Researcher: The target is a YolD-like family protein from Paenibacillus macquariensis: MNAVPKPSGKKSTVSRPKRDDFELEELAEKIGEAKESSKRLRFVVWRNNDLIEGIVTELEPATQRVHIQTRDNGLLKILFIDILRADNIE

The starting binder is a nanobody, numbered sequentially along its chain rather than by an antibody scheme: QVQLQESGGGLVQAGGSLRLSCAASGGTFSKLTMGWFRQAPGKEREFVAASGRTGLVIYYADSVRGRFTISRDNAKNTVYLEMNSLKPEDTAVYYCAASGLRLSRDMKPGSVDFWGQGTQVTVSS

Where do they meet?

Modeller: At a mostly helical site with an acidic stretch beside a hydrophobic patch. In the binder's CDR2 loop, Arg53 forms a salt bridge with target Glu29, and Tyr59 hydrogen-bonds to target Asp21. Binder Thr54, Leu56 and Val57 cover the patch, made of target Leu24, Ala28, Leu59, Val66 and Phe80. From CDR3, Arg102 and Arg105 pair with target Glu26 and Asp21, respectively. The structures are computed, and every outcome comes from comparing predicted interfaces rather than from measurement.

Researcher: Is swapping the binder's Ser104 to Arg tolerated without loss of affinity?

Modeller: Yes, predicted affinity is about unchanged. This CDR3 serine has no steady contact, and arginine only grazes target Asp21 and Phe22, while binder Arg102 and Arg105 lose their salt bridges. Extra positive charge near an acidic surface need not help. The starting design stays.

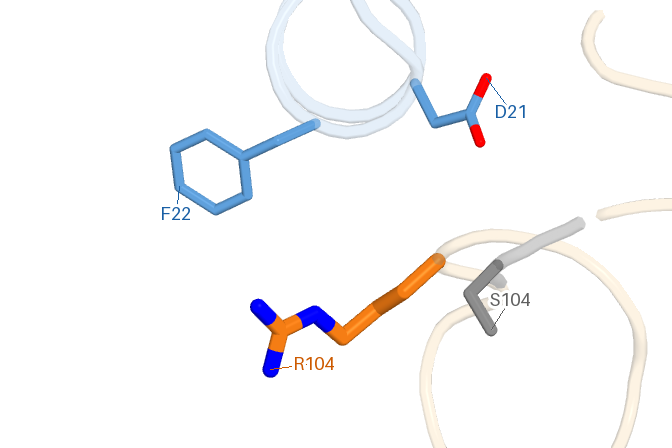
Ser104 to Arg, with the old side chain in gray, the new one in orange, and target Asp21 and Phe22 in blue. These views use one predicted model apiece and draw its polar contacts as dashes; the description keeps to bonds found in a majority of the models.

Researcher: With Arg53 to His, is binding stronger or weaker?

Modeller: Weaker, as predicted. Arginine lies against target Glu29 and pairs with its charge, whereas the histidine design has no reliable placement. Histidine is shorter and mostly neutral, so it probably cannot replace that pairing.

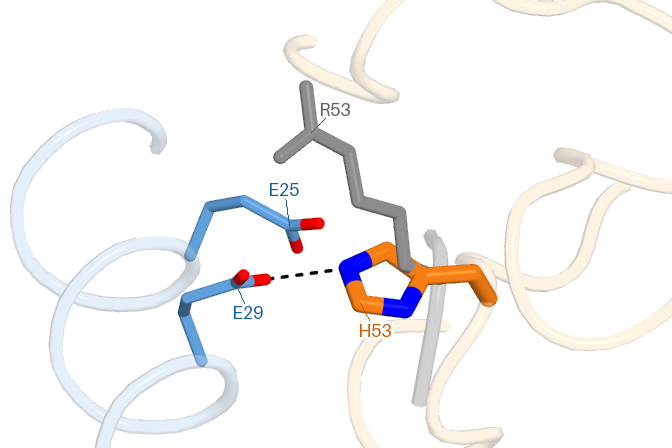
Arg53 to His, with target Glu25 and Glu29.

Researcher: Would Arg53 to Lys tighten or loosen the grip on the target?

Modeller: Tighten it, in the prediction. Lysine keeps the salt bridge to target Glu29 and adds a backbone hydrogen bond to Glu25. Binder Arg102 gains contact with target Glu25 but loses its bridge to Glu26. The slimmer cation may fit better between the glutamates. This becomes the best design so far, and Lys53 is carried forward.

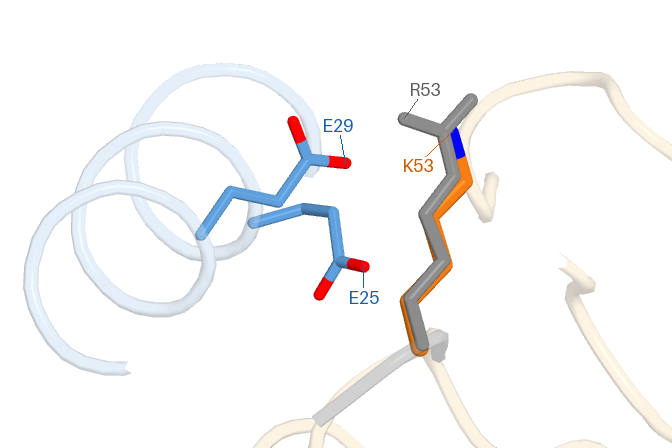
Arg53 to Lys, with target Glu25 and Glu29.

Researcher: Is Leu56 to Lys tolerated?

Modeller: No, predicted affinity falls sharply. In the best design so far, this CDR2 leucine nestles against target Ala28, Leu59, Gln64, Val66 and Phe80. With lysine, the binder cannot be placed with confidence, plausibly because burying a charge in a mostly nonpolar patch is costly.

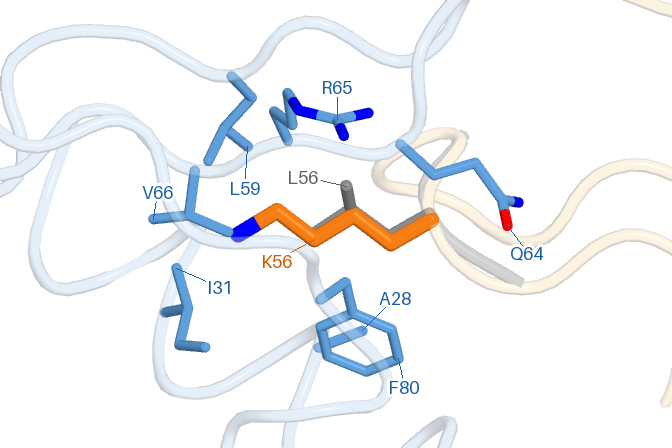
Leu56 to Lys, laid onto the earlier design's pose, with target residues including Ala28, Leu59, Val66 and Phe80.

Researcher: Which word fits binding after Leu103 to Val, stronger or weaker?

Modeller: Neither; it is computed to be about equal. The CDR3 leucine only brushes target Glu25. Valine rests against it more fully, but binder Leu56 loses contact with target Gln64. The changes may offset each other, and Leu103 stays.

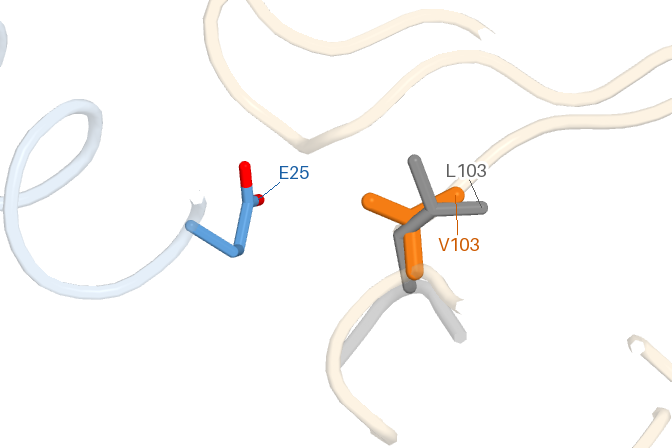
Leu103 to Val, with target Glu25.

Researcher: Would Gly52 to Tyr tighten or loosen the grip?

Modeller: Loosen it, by prediction. This CDR2 glycine scarcely reaches target Glu25. Tyrosine lies against that glutamate, which also gains contact with binder Val57 and a hydrogen bond from binder Tyr59. However, the hydrogen bonds from Lys53 to target Glu25 and from Tyr59 to target Asp21 disappear, as does Leu56's contact with target Gln64. The ring seems to disturb a better arrangement.

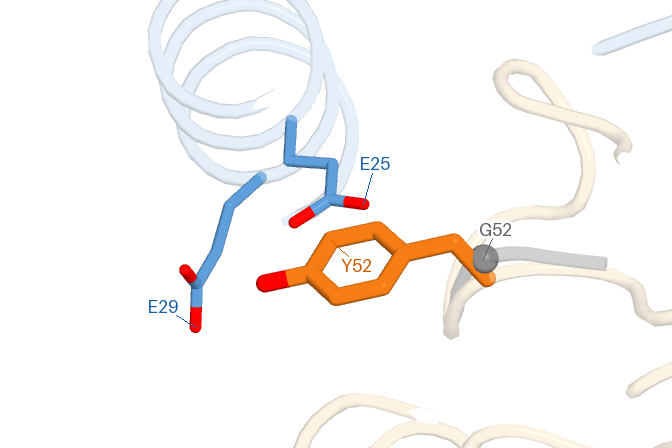
Gly52 to Tyr, with target Glu25 and Glu29.

Researcher: Can the binder take Lys53 to Glu without losing affinity?

Modeller: No, modelled affinity drops. Lysine's salt bridge to target Glu29 and backbone hydrogen bond to Glu25 give way to no lasting contact, and binder Arg102 comes away from target Glu26. The acidic helix probably repels the new negative charge.

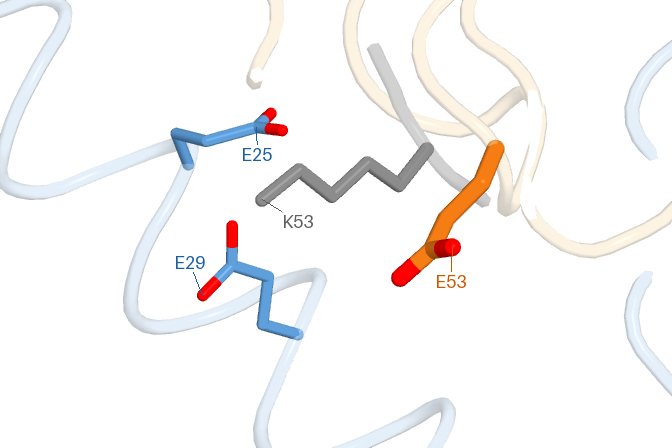
Lys53 to Glu, with target Glu25 and Glu29.

Researcher: Does Tyr59 to Gly make binding stronger or weaker?

Modeller: Neither; the predictions are about level. The tyrosine's hydrogen bond and packing with target Asp21 vanish, and glycine finds no steady partner, while binder Val57 gains contact with target Glu25. The ring appears dispensable, though the swap is not kept.

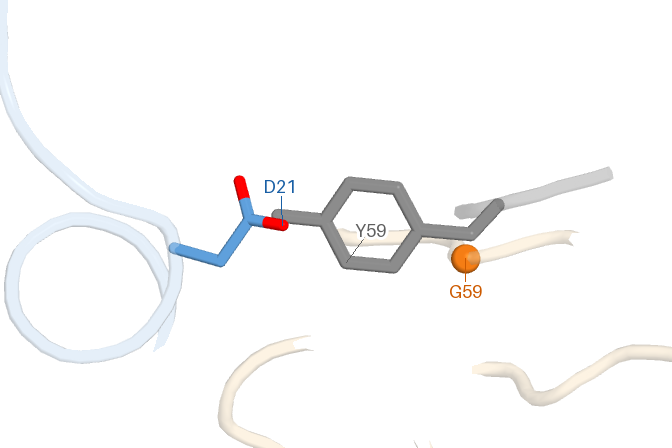
Tyr59 to Gly, with target Asp21.

Researcher: Would the grip be tighter or looser with Lys53 to Ile?

Modeller: Looser, as modelled. Isoleucine touches target Glu29, but lacks lysine's salt bridge to it and the backbone hydrogen bond to Glu25. Alongside histidine and glutamate, this suggests that the position needs a positive charge.

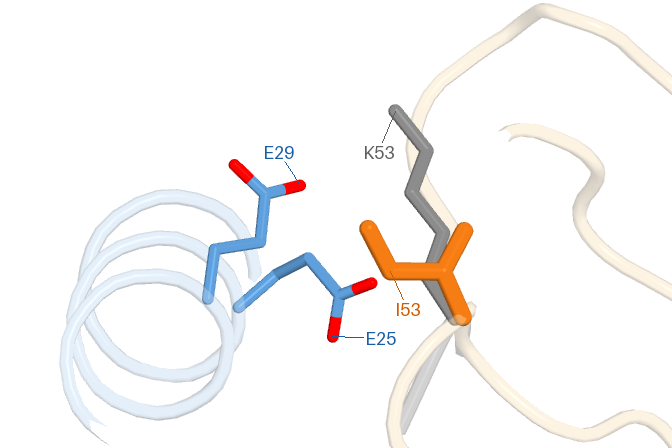
Lys53 to Ile, with target Glu25 and Glu29.

Researcher: Is Arg102 to Lys tolerated without loss of affinity?

Modeller: Yes, expected affinity is about the same. Here the arginine lies along target Phe22, Glu25 and Glu26 and forms a salt bridge with Glu29. Lysine keeps only the Phe22 and Glu25 contacts, while binder Thr54 gains one with target Ala28. Retaining the charge may cushion the loss. Arg102 stays.

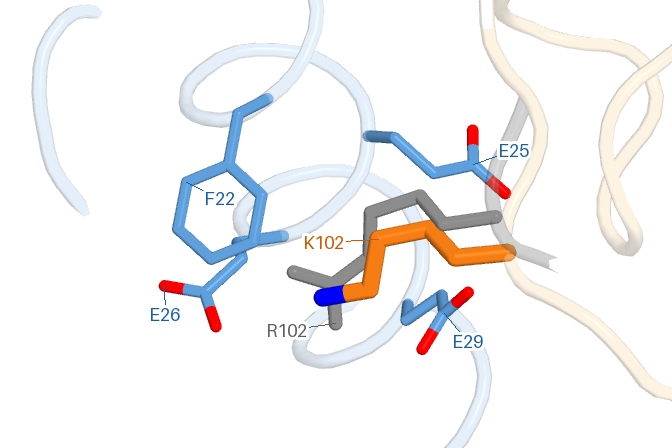
Arg102 to Lys, with target Phe22, Glu25, Glu26 and Glu29.

Researcher: Pick the word for binding with Gly55 to Pro: stronger or weaker?

Modeller: Much weaker, in the prediction. This CDR2 glycine lightly touches target Pro61 and Gln64, and with proline no dependable binding arrangement emerges. Proline restricts the backbone, which may prevent the loop shape that presents neighbouring Leu56.

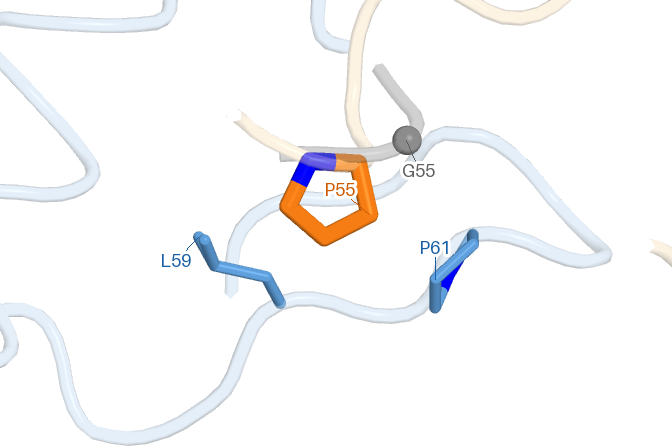
Gly55 to Pro, with target Leu59 and Pro61.

Researcher: Would Gly55 to Tyr tighten or loosen the hold?

Modeller: It is predicted to loosen it greatly. Glycine's light contacts again give way to an uncertain placement. Since such different replacements both fare badly, the loop probably needs glycine's small size, its backbone freedom, or both.

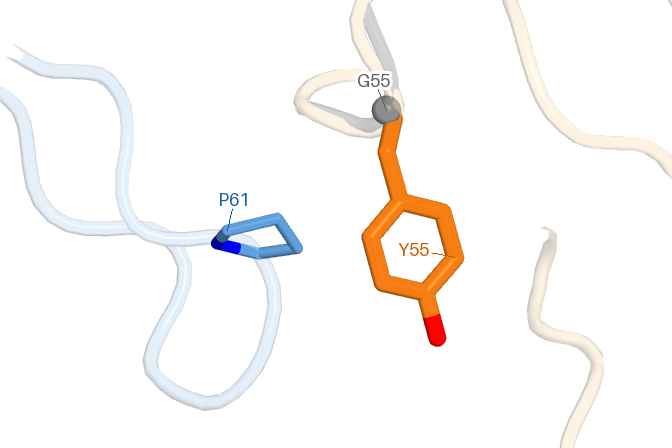
Gly55 to Tyr, with target Pro61.

Researcher: Does affinity survive Leu56 to Ala?

Modeller: No, the computed loss is large. Leucine reaches target Ala28, Leu59, Gln64, Val66 and Phe80, while the alanine design has no trustworthy fit. Alanine adds no charge, so being nonpolar seems insufficient without the bulk to fill the patch.

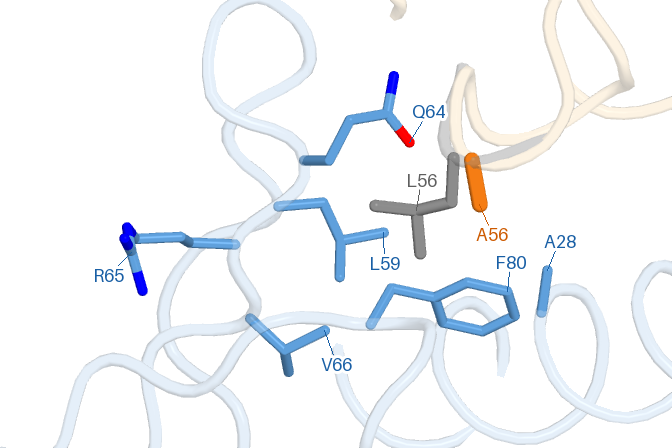
Leu56 to Ala, with target residues including Ala28, Leu59, Val66 and Phe80.

Researcher: Is binding stronger or weaker with Tyr59 to Thr?

Modeller: Much stronger, as predicted. Threonine only skims target Asp21, where tyrosine made a hydrogen bond, and binder Arg105 loses its packing and salt bridge there too. In exchange, binder Val57 meets target Glu25, Arg102 gains a salt bridge to target Glu26, and Ser104 settles against target Phe22.

Removing the ring cannot be the whole reason, since glycine brings no gain. Threonine's branched side chain may support the local backbone while letting the binder reseat, but the contacts do not establish that. This is now the best design so far, carrying Lys53 and Thr59.

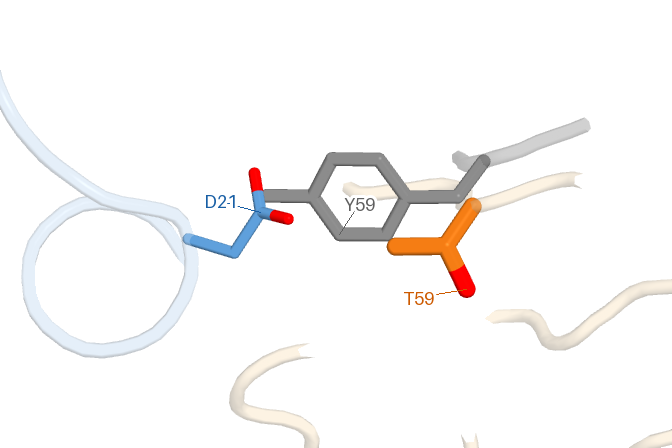
Tyr59 to Thr, with target Asp21.

Researcher: Would Arg102 to Tyr tighten or loosen that design's grip?

Modeller: Loosen it considerably, as modelled. Tyrosine keeps contact with target Phe22, Glu25 and Glu29, but lacks arginine's salt bridges to Glu26 and Glu29. Binder Ser104 also leaves target Phe22, and Arg105's renewed pairing with target Asp21 does not make up for it. Given the tolerance of lysine in the earlier design, charge is probably what matters here.

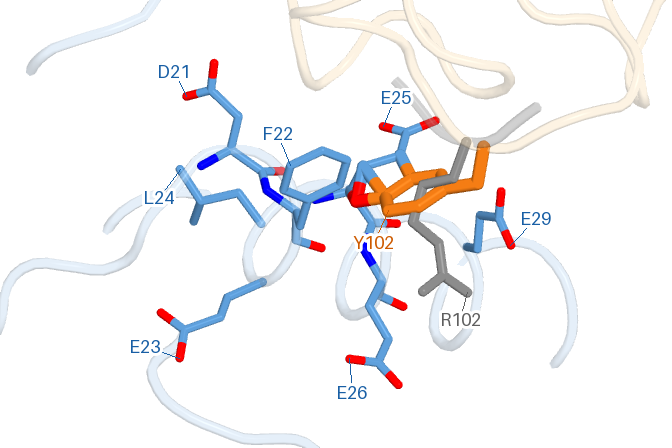
Arg102 to Tyr, with target residues including Phe22, Glu25, Glu26 and Glu29.

Researcher: Is Leu56 to Asn tolerated?

Modeller: No, much of the predicted affinity is lost. Leucine now sits against target Ala28, Leu59, Gln64 and Phe80, and asparagine leaves the binder's position unresolved. It is roughly similar in shape but polar, which suggests that the patch needs hydrophobic character as well as size.

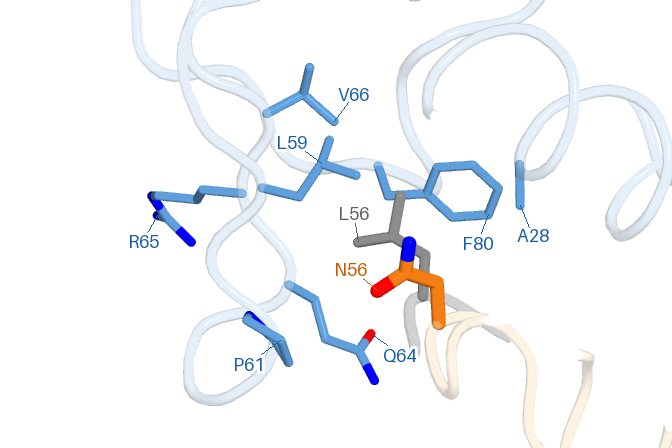
Leu56 to Asn, with target residues including Ala28, Leu59, Gln64 and Phe80.

Researcher: Which describes binding after Leu103 to Gln, stronger or weaker?

Modeller: Far weaker, by prediction. Leucine only grazes target Asp21, Phe22 and Glu25, while glutamine presses more closely on Phe22 and Glu25. Meanwhile, target Glu25 loses its backbone hydrogen bond with binder Lys53 and its contact with Arg102, and binder Ser104 parts from target Phe22. Glutamine may displace more useful contacts, which the compact, nonpolar valine largely spares in the earlier design.

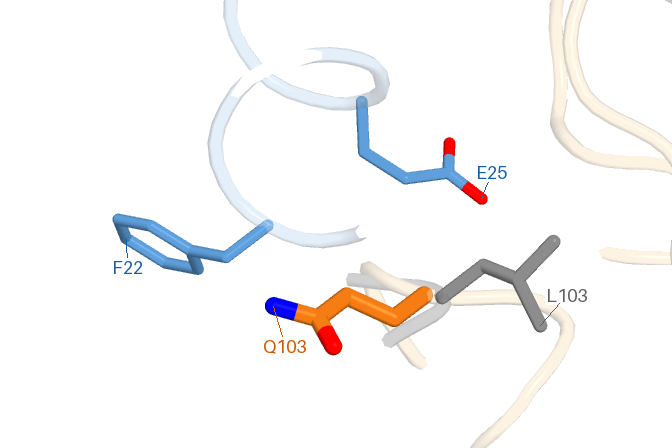
Leu103 to Gln, with target Phe22 and Glu25.

Researcher: Which design is best overall?

Modeller: The one combining Arg53 to Lys and Tyr59 to Thr, predicted to bind far better than the start and with a confidently modelled interface: QVQLQESGGGLVQAGGSLRLSCAASGGTFSKLTMGWFRQAPGKEREFVAASGKTGLVITYADSVRGRFTISRDNAKNTVYLEMNSLKPEDTAVYYCAASGLRLSRDMKPGSVDFWGQGTQVTVSS

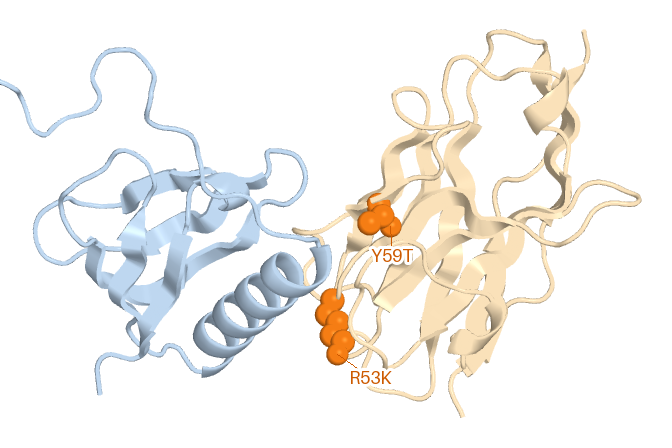
The whole final complex, with the target in pale blue, the binder in pale orange, and the changed side chains, Lys53 and Thr59, as orange spheres.

Researcher: What does this target want from a binder?

Modeller: The predictions favor a hydrophobic anchor beside well-placed positive charges. Binder Leu56 fills the patch around target Ala28, Leu59 and Phe80, flanked by binder Thr54 and Val57, whose own requirements are untested. On the acidic helix, they favor lysine at binder position 53, pairing with target Glu29, and a cation at 102, where arginine bridges to target Glu26 and Glu29. Binder Ser104 adds contact with target Phe22.

Around that core, they favor glycine at binder positions 52 and 55, threonine at 59 and a nonpolar side chain at 103, so even residues with little target contact matter. They disfavor a small, polar or charged replacement for Leu56, a loss of positive charge at 53 or 102, bulk at 52, and bulk or rigidity at 55. A swap that adds contacts of its own can still weaken predicted binding when its neighbours lose theirs.